Mutating a Minibinder Against a DNA Repair Methyltransferase

A proline sits in a surface loop of our target, the methylated-DNA--protein-cysteine methyltransferase of Candidatus Peregrinibacteria, at a site it shares with several glutamates and a few hydrophobic side chains. Facing it is a helical minibinder of 81 residues.

Target sequence: MSYATDHRRGYYESPIGLLEVRGTNKGIFSIVFTEEEKEDADVHEELQPCMDQLHKYFLGEAQHFHSLPLALHSTDFQLKVWEYLLGVPYGETVSYGEVAKAIGEPKAVRAVGTAVGRNPLMLLVPCHRVLPVSGEVGEYAHGSWRKEWLLRHEKAQSCITPVSSQ

Starting binder: SRIEELEREIRILEEIIEILEEELRRVVGARKQARAENGGGDSEESLILKRRIDVLAFILRFLYRPRRIRRKELAEALAAQ

Predicted starting complex, target first:
Amino acid sequence: MSYATDHRRGYYESPIGLLEVRGTNKGIFSIVFTEEEKEDADVHEELQPCMDQLHKYFLGEAQHFHSLPLALHSTDFQLKVWEYLLGVPYGETVSYGEVAKAIGEPKAVRAVGTAVGRNPLMLLVPCHRVLPVSGEVGEYAHGSWRKEWLLRHEKAQSCITPVSSQ
Amino acid sequence: SRIEELEREIRILEEIIEILEEELRRVVGARKQARAENGGGDSEESLILKRRIDVLAFILRFLYRPRRIRRKELAEALAAQ
């Protein structure tokens, strides 16, 4: 059964695909890349702050998401992983092993990878900032090319020198 | 053929998008520099640059949609072969 009676839905056309944002009165619970819009998607003012922040992120104008109510509902282990990821700075990366150690589960590297891949809030919970020790981009729930784009995007904005001044 | 038409349309969109994205990056960088020179706040110059960013971003989002749709259609046409 659809969630249409009690959830809100909005769409943002990004340089790497269509983002669908879904929320309830308790907060945003889903930000995912999708191929199609649902027909009842427009005009939810409650989602506008999230849409504005996504816009600024892709422009390179903003490095942080803030003041957005989030409805993260999952296992305690998943929440530990995602809460740690919220603290990984823009333009930086961590390894899966570093995440496992930071949440007090140093031997749970594989389980961390699974939790990272199940992130329901693309961009807001920056799972794209987690890499294997090798540094290879690897797997990303919505395509490795998107993860590569996001990493390049953040790196470029972190070290900006005006191109015409060079 | 339909595949050849989609490939051509995608190439045209990608070329236009690339040009506009390069300009957007330049203007965003210029605004950041202008703001840095004004103690982190907006000056008259940085507000003009903001308006240019808004226009470029609007145009790009208008182009991202048809590119995505054409890419999906191309993938479907190739899978049907």
């Amino acid at each position: 059964m659809s969630y249409a009676t009690d959830h809100r839905r909005g769409y943002y056309e990004s340089p790497i695909g269509l983002l669908e944002v879904r929320g309830t009165n308790k907060g945003i619970f889903s930000i995912v890349f999708t191929e199609e819009e649902k027909e009842d998607a427009d005009v939810h003012e409650e989602l506008q702050p999230c849409m504005d922040q996504l816009h600024k992120y892709f422009l390179g104008e903003a490095q942080h998401f803030h003041s957005l109510p989030l409805a993260l509902h999952s296992t305690d282990f998943q929440l530990k992983v995602w809460e740690y990821l919220l603290g990984v700075p823009y333009g930086e990366t961590v390894s899966y092993g570093e995440v496992a150690k930071a949440i007090g589960e140093p031997k749970a590297v594989r389980a961390v990878g699974t939790a990272v891949g199940r992130n329901p809030l693309m961009l807001l919970v920056p799972c794209h900032r987690v890499l294997p020790v090798s540094g290879e981009v690897g797997e990303y729930a919505h395509g490795s090319w998107r993860k590569e784009w996001l990493l390049r995007h953040e790196k470029a904005q972190s070290c900006i020198t005006p191109v015409s001044s060079q | 053929s339909r595949i050849e038409e989609l490939e051509r349309e995608i190439r045209i969109l990608e070329e236009i998008i690339e040009i506009l994205e390069e300009e957007l990056r330049r203007v965003v960088g210029a605004r950041k520099q202008a703001r840095a020179e004004n103690g982190g706040g907006d000056s008259e110059e940085s507000l003009i640059l903001k308006r240019r960013i808004d226009v470029l971003a609007f145009i790009l989002r208008f182009l991202y949609r048809p590119r995505r749709i054409r890419r999906k259609e191309l993938a479907e046409a190739l899978a049907a072969q």

All structures here are predicted, and every verdict on binding is computed from them rather than measured. Each variant is built on the best design so far, called the parent, and mutations always belong to the binder.

Problem: Is R31T+K32R+Y64T predicted to improve or worsen binding?

Solution: It worsens predicted binding greatly. In the parent, binder R31 forms a salt bridge with target E61, K32 hydrogen-bonds to target Q157 and the G60 backbone, and Y64 rests on target S14 and P15. The variant cannot be placed reliably, and no single mutation can be blamed.

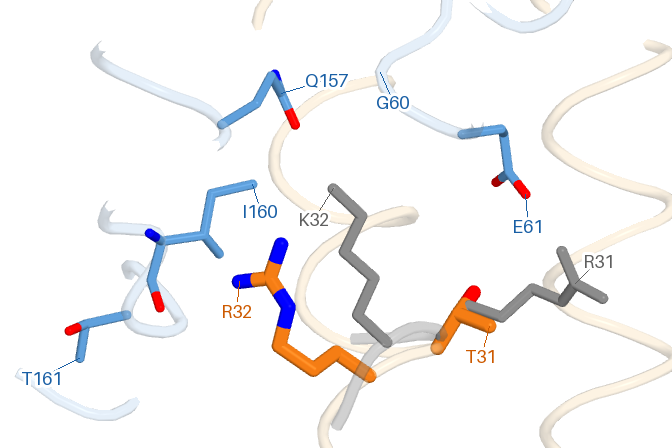
K32R and R31T overlaid on the parent's pose near target G60, E61 and Q157, with old side chains gray, new ones orange and target residues blue. These views use one predicted model apiece and draw its polar contacts as dashes; the text counts only contacts that most of the models share.

Problem: Should the A75R variant bind more tightly or more loosely than the parent?

Solution: More tightly, by prediction. Alanine has no steady contact, whereas the long, positive arginine reaches from helix 2 to pair with target E35. Binder V28 and I53 also settle against target E61, although K32 loses its bond to target Q157. The new charge pair probably drives the gain, and this variant becomes the parent.

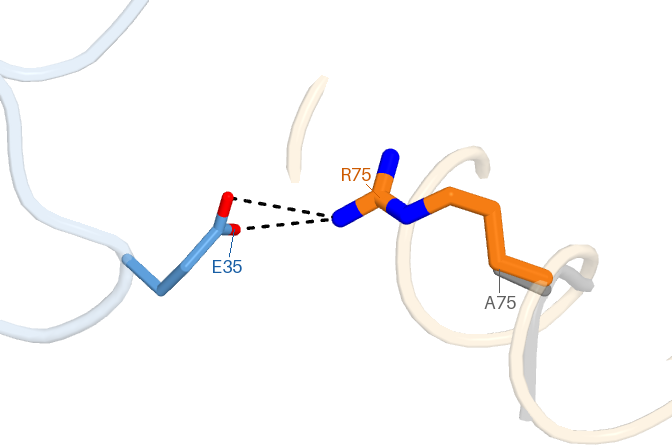
A75R with target E35.

Problem: Does Q33R give the target a stronger predicted partner?

Solution: No, an equivalent one. Neither side chain at this helix 1 position holds the target steadily. Binder V28 and I53 lose their packing on target E61, and R68 its packing on target E13, at no evident cost. The parent stays.

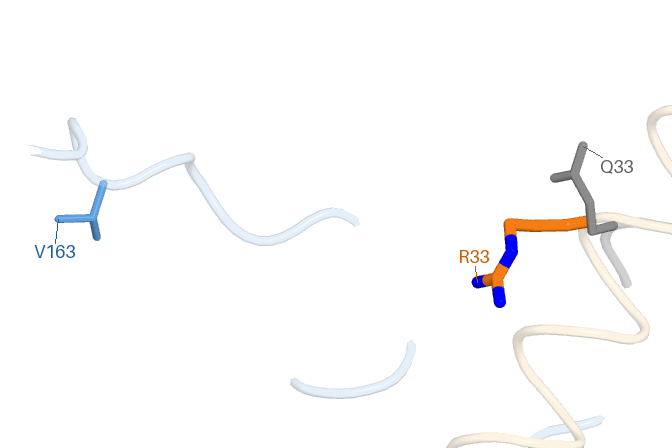
Q33R with target V163.

Problem: True or false: L24I+R61V+R68P boosts predicted affinity.

Solution: False; it falls sharply, leaving no dependable pose. The parent's L24 and R61 lie against target L59 and Y12, respectively, while its R68 engages target E13, G17, L18 and E35. Proline cannot replace that arginine's bonds and may distort helix 2, though the other mutations could contribute.

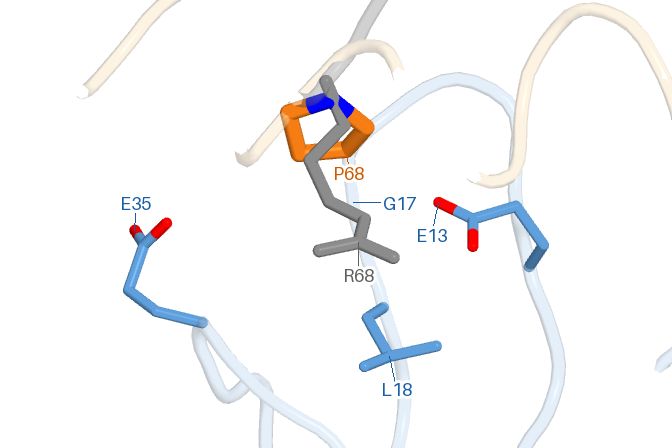
R68P overlaid on the parent's pose near target E13, G17, L18 and E35.

Problem: What word describes the predicted binding consequence of V28F+A57L+R61I?

Solution: Decline, and a steep one. Binder V28 originally meets target E61, A57 grazes target H55 and L59, and R61 leans on target Y12. Larger side chains at 28 and 57 may crowd the interface, but without a trustworthy pose this remains a guess.

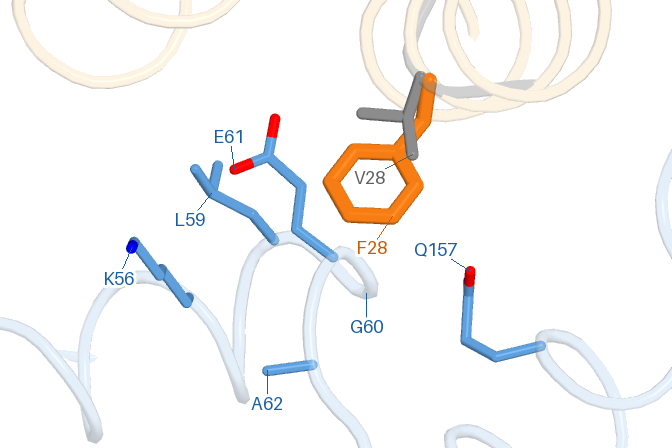
V28F overlaid on the parent's pose near target L59, G60 and E61.

Problem: Is V28Q+R61W+Y64V a help, a hindrance, or neither?

Solution: A severe hindrance to modelled binding. The side chains touching target E61, Y12, S14 and P15 all change, and no convincing arrangement emerges. Valine is shorter than tyrosine and less comfortable in a helix, so it may cover the proline loop poorly, but its effect is not isolated.

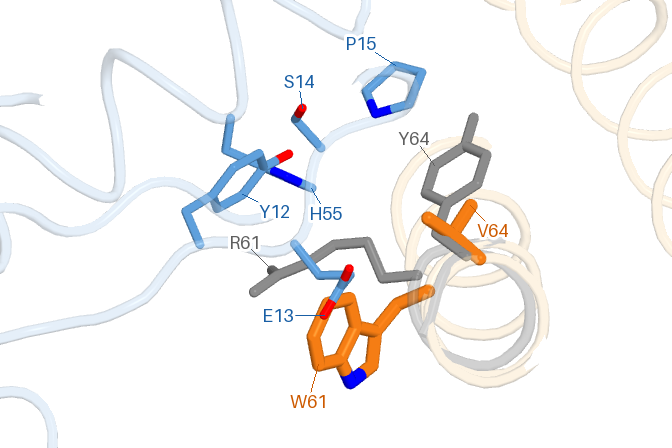
R61W and Y64V overlaid on the parent's pose near target Y12, S14 and P15.

Problem: Does E21S+A30Y+I53V improve or worsen predicted binding?

Solution: Neither; it looks neutral. Binder position 21 loses a faint touch on target P15, position 30 leaves target V163, and the shorter V53 only brushes target L59 and E61, where isoleucine packs. These contacts seem dispensable, unless opposing effects cancel. We keep the parent.

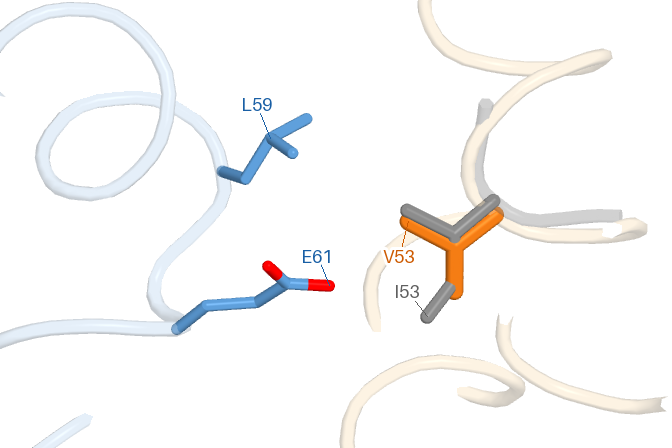
I53V with target L59 and E61.

Problem: Would you expect R26W+K32E+Y64S to bind more tightly or more loosely?

Solution: Far more loosely, in the prediction, with no reliable placement. The parent's R26 skims target V163, its K32 bonds to the target G60 backbone, and its Y64 covers target S14 and P15. Glutamate cannot donate lysine's hydrogen bond, and serine lacks tyrosine's broad ring; either loss could matter.

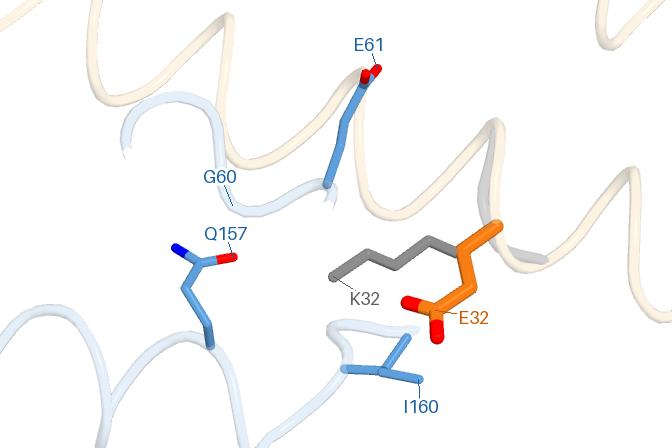
K32E overlaid on the parent's pose near target G60 and E61.

Problem: Does L24A+R25Y+K32A make a stronger partner than the parent?

Solution: No, a weaker one is predicted. Binder Y25 hydrogen-bonds to target H153 and packs against it and Q157, where arginine only grazes Q157. However, the alanines give up target L59 and the G60 backbone, and binder I53 also leaves L59. The losses apparently outweigh the gain.

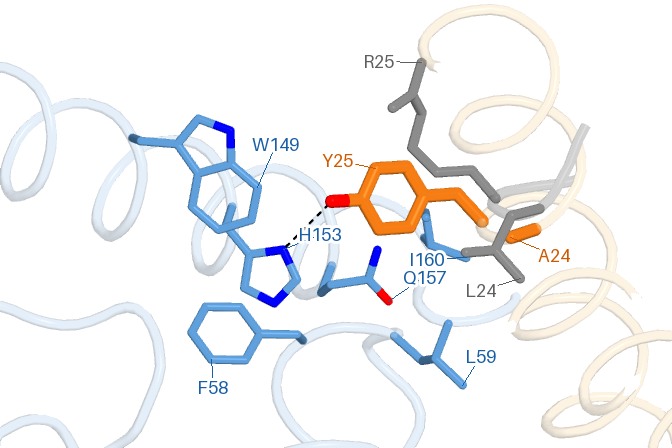
R25Y and L24A with target L59, H153 and Q157.

Problem: True or false: R67Q raises computed affinity.

Solution: False; it goes down. Binder R67 donates a hydrogen bond to the backbone of target P15, which the shorter glutamine presumably cannot reach. Neighbouring R68 also loses its packing against target E13.

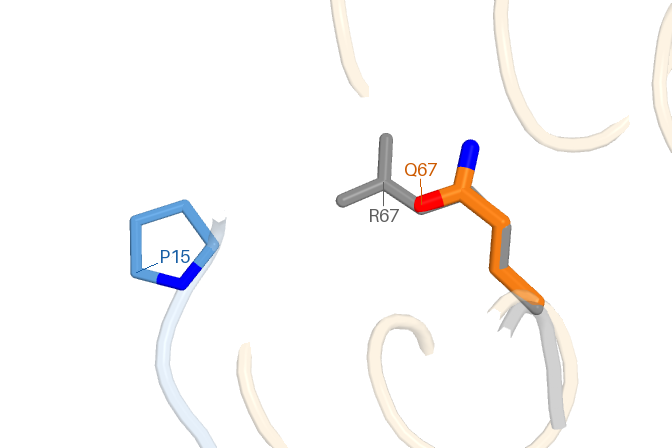
R67Q with target P15.

Problem: What is the predicted effect of G29N on binding?

Solution: None. Glycine lightly touches target I160 and T161, while asparagine bonds to the target C159 backbone. A new hydrogen bond may merely repay the cost of displacing water. The parent still carries only A75R.

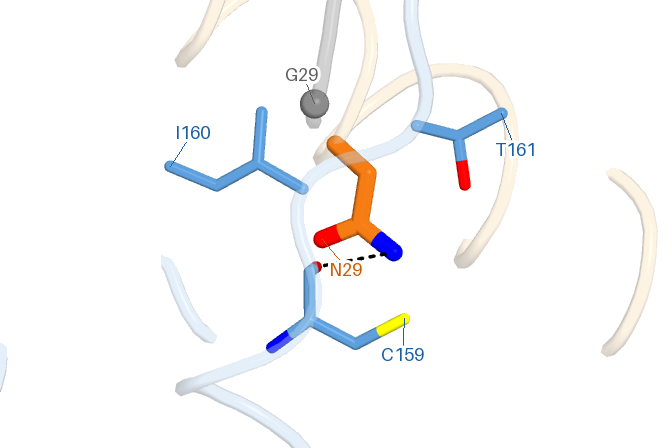
G29N with target C159, I160 and T161.

Problem: What is your verdict on R68K: help, hindrance, or neither?

Solution: A major hindrance to predicted binding, with no credible pose. Binder R68 forms a salt bridge with target E13, lies along E13, G17 and L18, and bonds to the E35 backbone. Lysine keeps the charge, so the site probably needs arginine's reach and its flat tip, which can donate several hydrogen bonds in one plane.

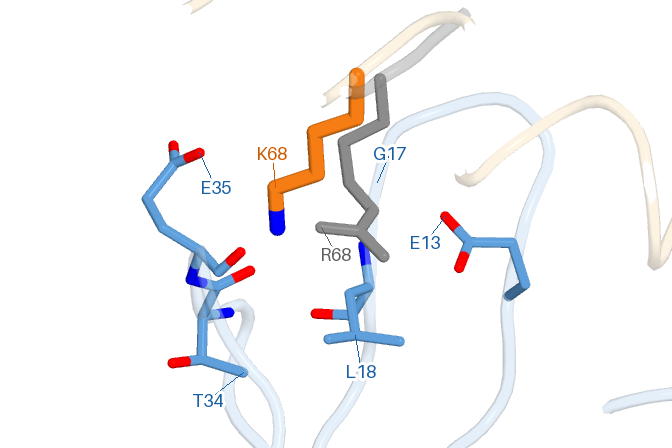
R68K overlaid on the parent's pose near target E13, G17, L18 and E35.

Problem: Can you tell whether E21F+Q33R+R61Q improves or worsens binding?

Solution: It improves predicted binding and becomes the parent. Where glutamate hardly reaches target P15, binder F21 packs against both P15 and W149, rings that suit an aromatic neighbour. Binder Q61 keeps arginine's contact with target Y12, adds H55 and bonds to the E13 backbone. Some packing by binder I53 and R68 is lost. Binder R33 just brushes target I160 and is neutral alone, so F21, Q61 or both probably supply the gain.

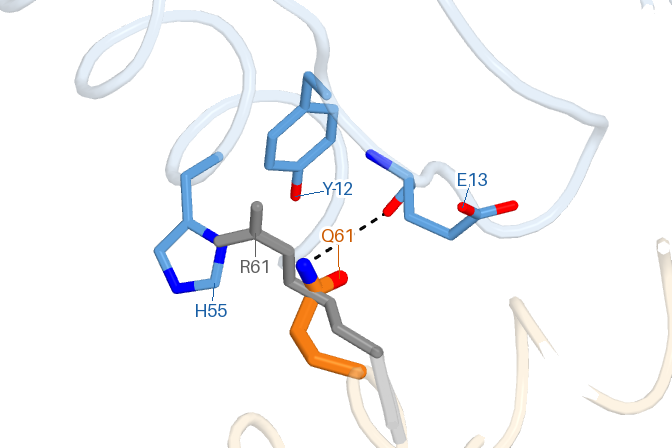
R61Q with target Y12, E13 and H55.

Problem: Should R75Y bind more tightly or more loosely than this parent?

Solution: Much more loosely, as modelled. Uncharged tyrosine loses the salt bridge to target E35 and finds no steady replacement. The distant bridge from binder R31 to target E61 also disappears, suggesting that R75 helps position the whole binder.

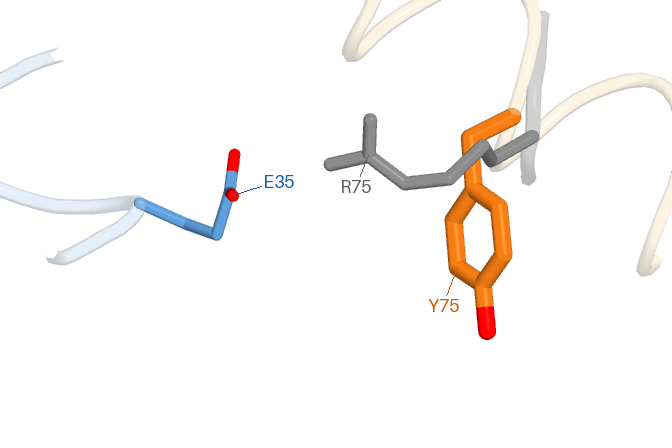
R75Y with target E35.

Problem: Does A57F offer the target a stronger partner?

Solution: No, a far weaker one by prediction. Alanine fits against target L59, whereas phenylalanine meets H55 instead. Binder V28 loses target E61, and binder R65 loses both target E13 and its salt bridge to E37. The bulky ring plausibly pushes the helices out of position.

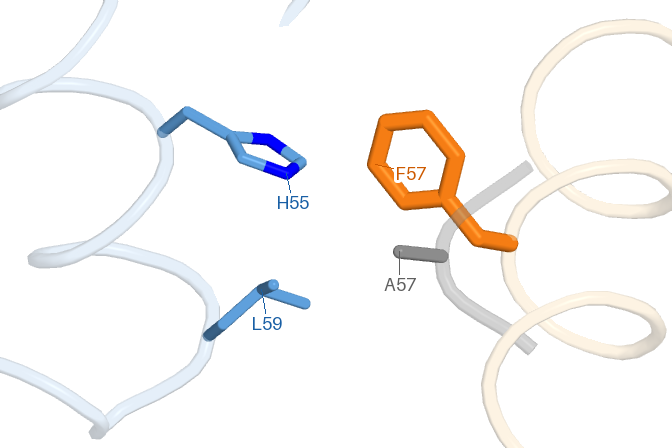
A57F with target H55 and L59.

Problem: True or false: F58S increases expected affinity.

Solution: False; it stays level, and the parent is retained. Neither residue contacts the target steadily. Binder A57 slips off target L59 without evident penalty, which suggests that A57F suffers more from bulk than from losing that contact.

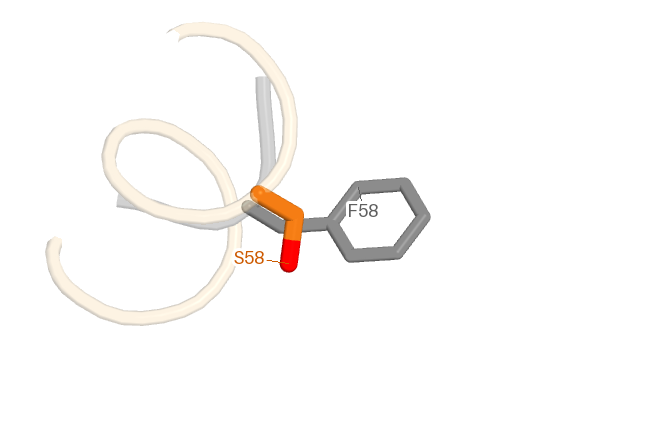
F58S, with no target residue close enough to draw.

The best design carries E21F+Q33R+R61Q+A75R. It has a confidently modelled interface and is predicted to bind far better than the starting binder.

Final sequence: SRIEELEREIRILEEIIEILFEELRRVVGARKRARAENGGGDSEESLILKRRIDVLAFILQFLYRPRRIRRKELREALAAQ

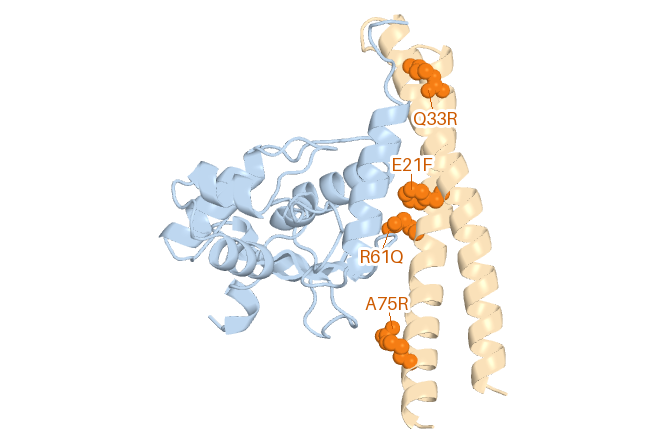
The final complex, with the target pale blue, the binder pale orange and side chains that differ from the start as orange spheres.

What, then, does this target want? The predictions favor positive side chains along binder helix 2, facing target E13 and the acidic E35 to E37 loop. Single mutations support arginine at 67 for the target P15 backbone, at 75 for target E35, and at 68, where even lysine fails. Binder R65 and K72 also meet this patch but are untested.

Around the proline, the favored binder has aromatic F21 and Y64, with Q61 bonding to the target backbone nearby. Binder L24, V28, R31 and K32 meet target L59 to E61 through hydrophobic packing, a salt bridge and a hydrogen bond. The evidence for both groups comes only from combined mutations.

Binder positions 29, 30, 33, 53 and 58 tolerate the changes tried. The predictions favor keeping position 57 small, leaving the arginines at 67, 68 and 75 intact, and avoiding new contacts that come at the expense of the established interface.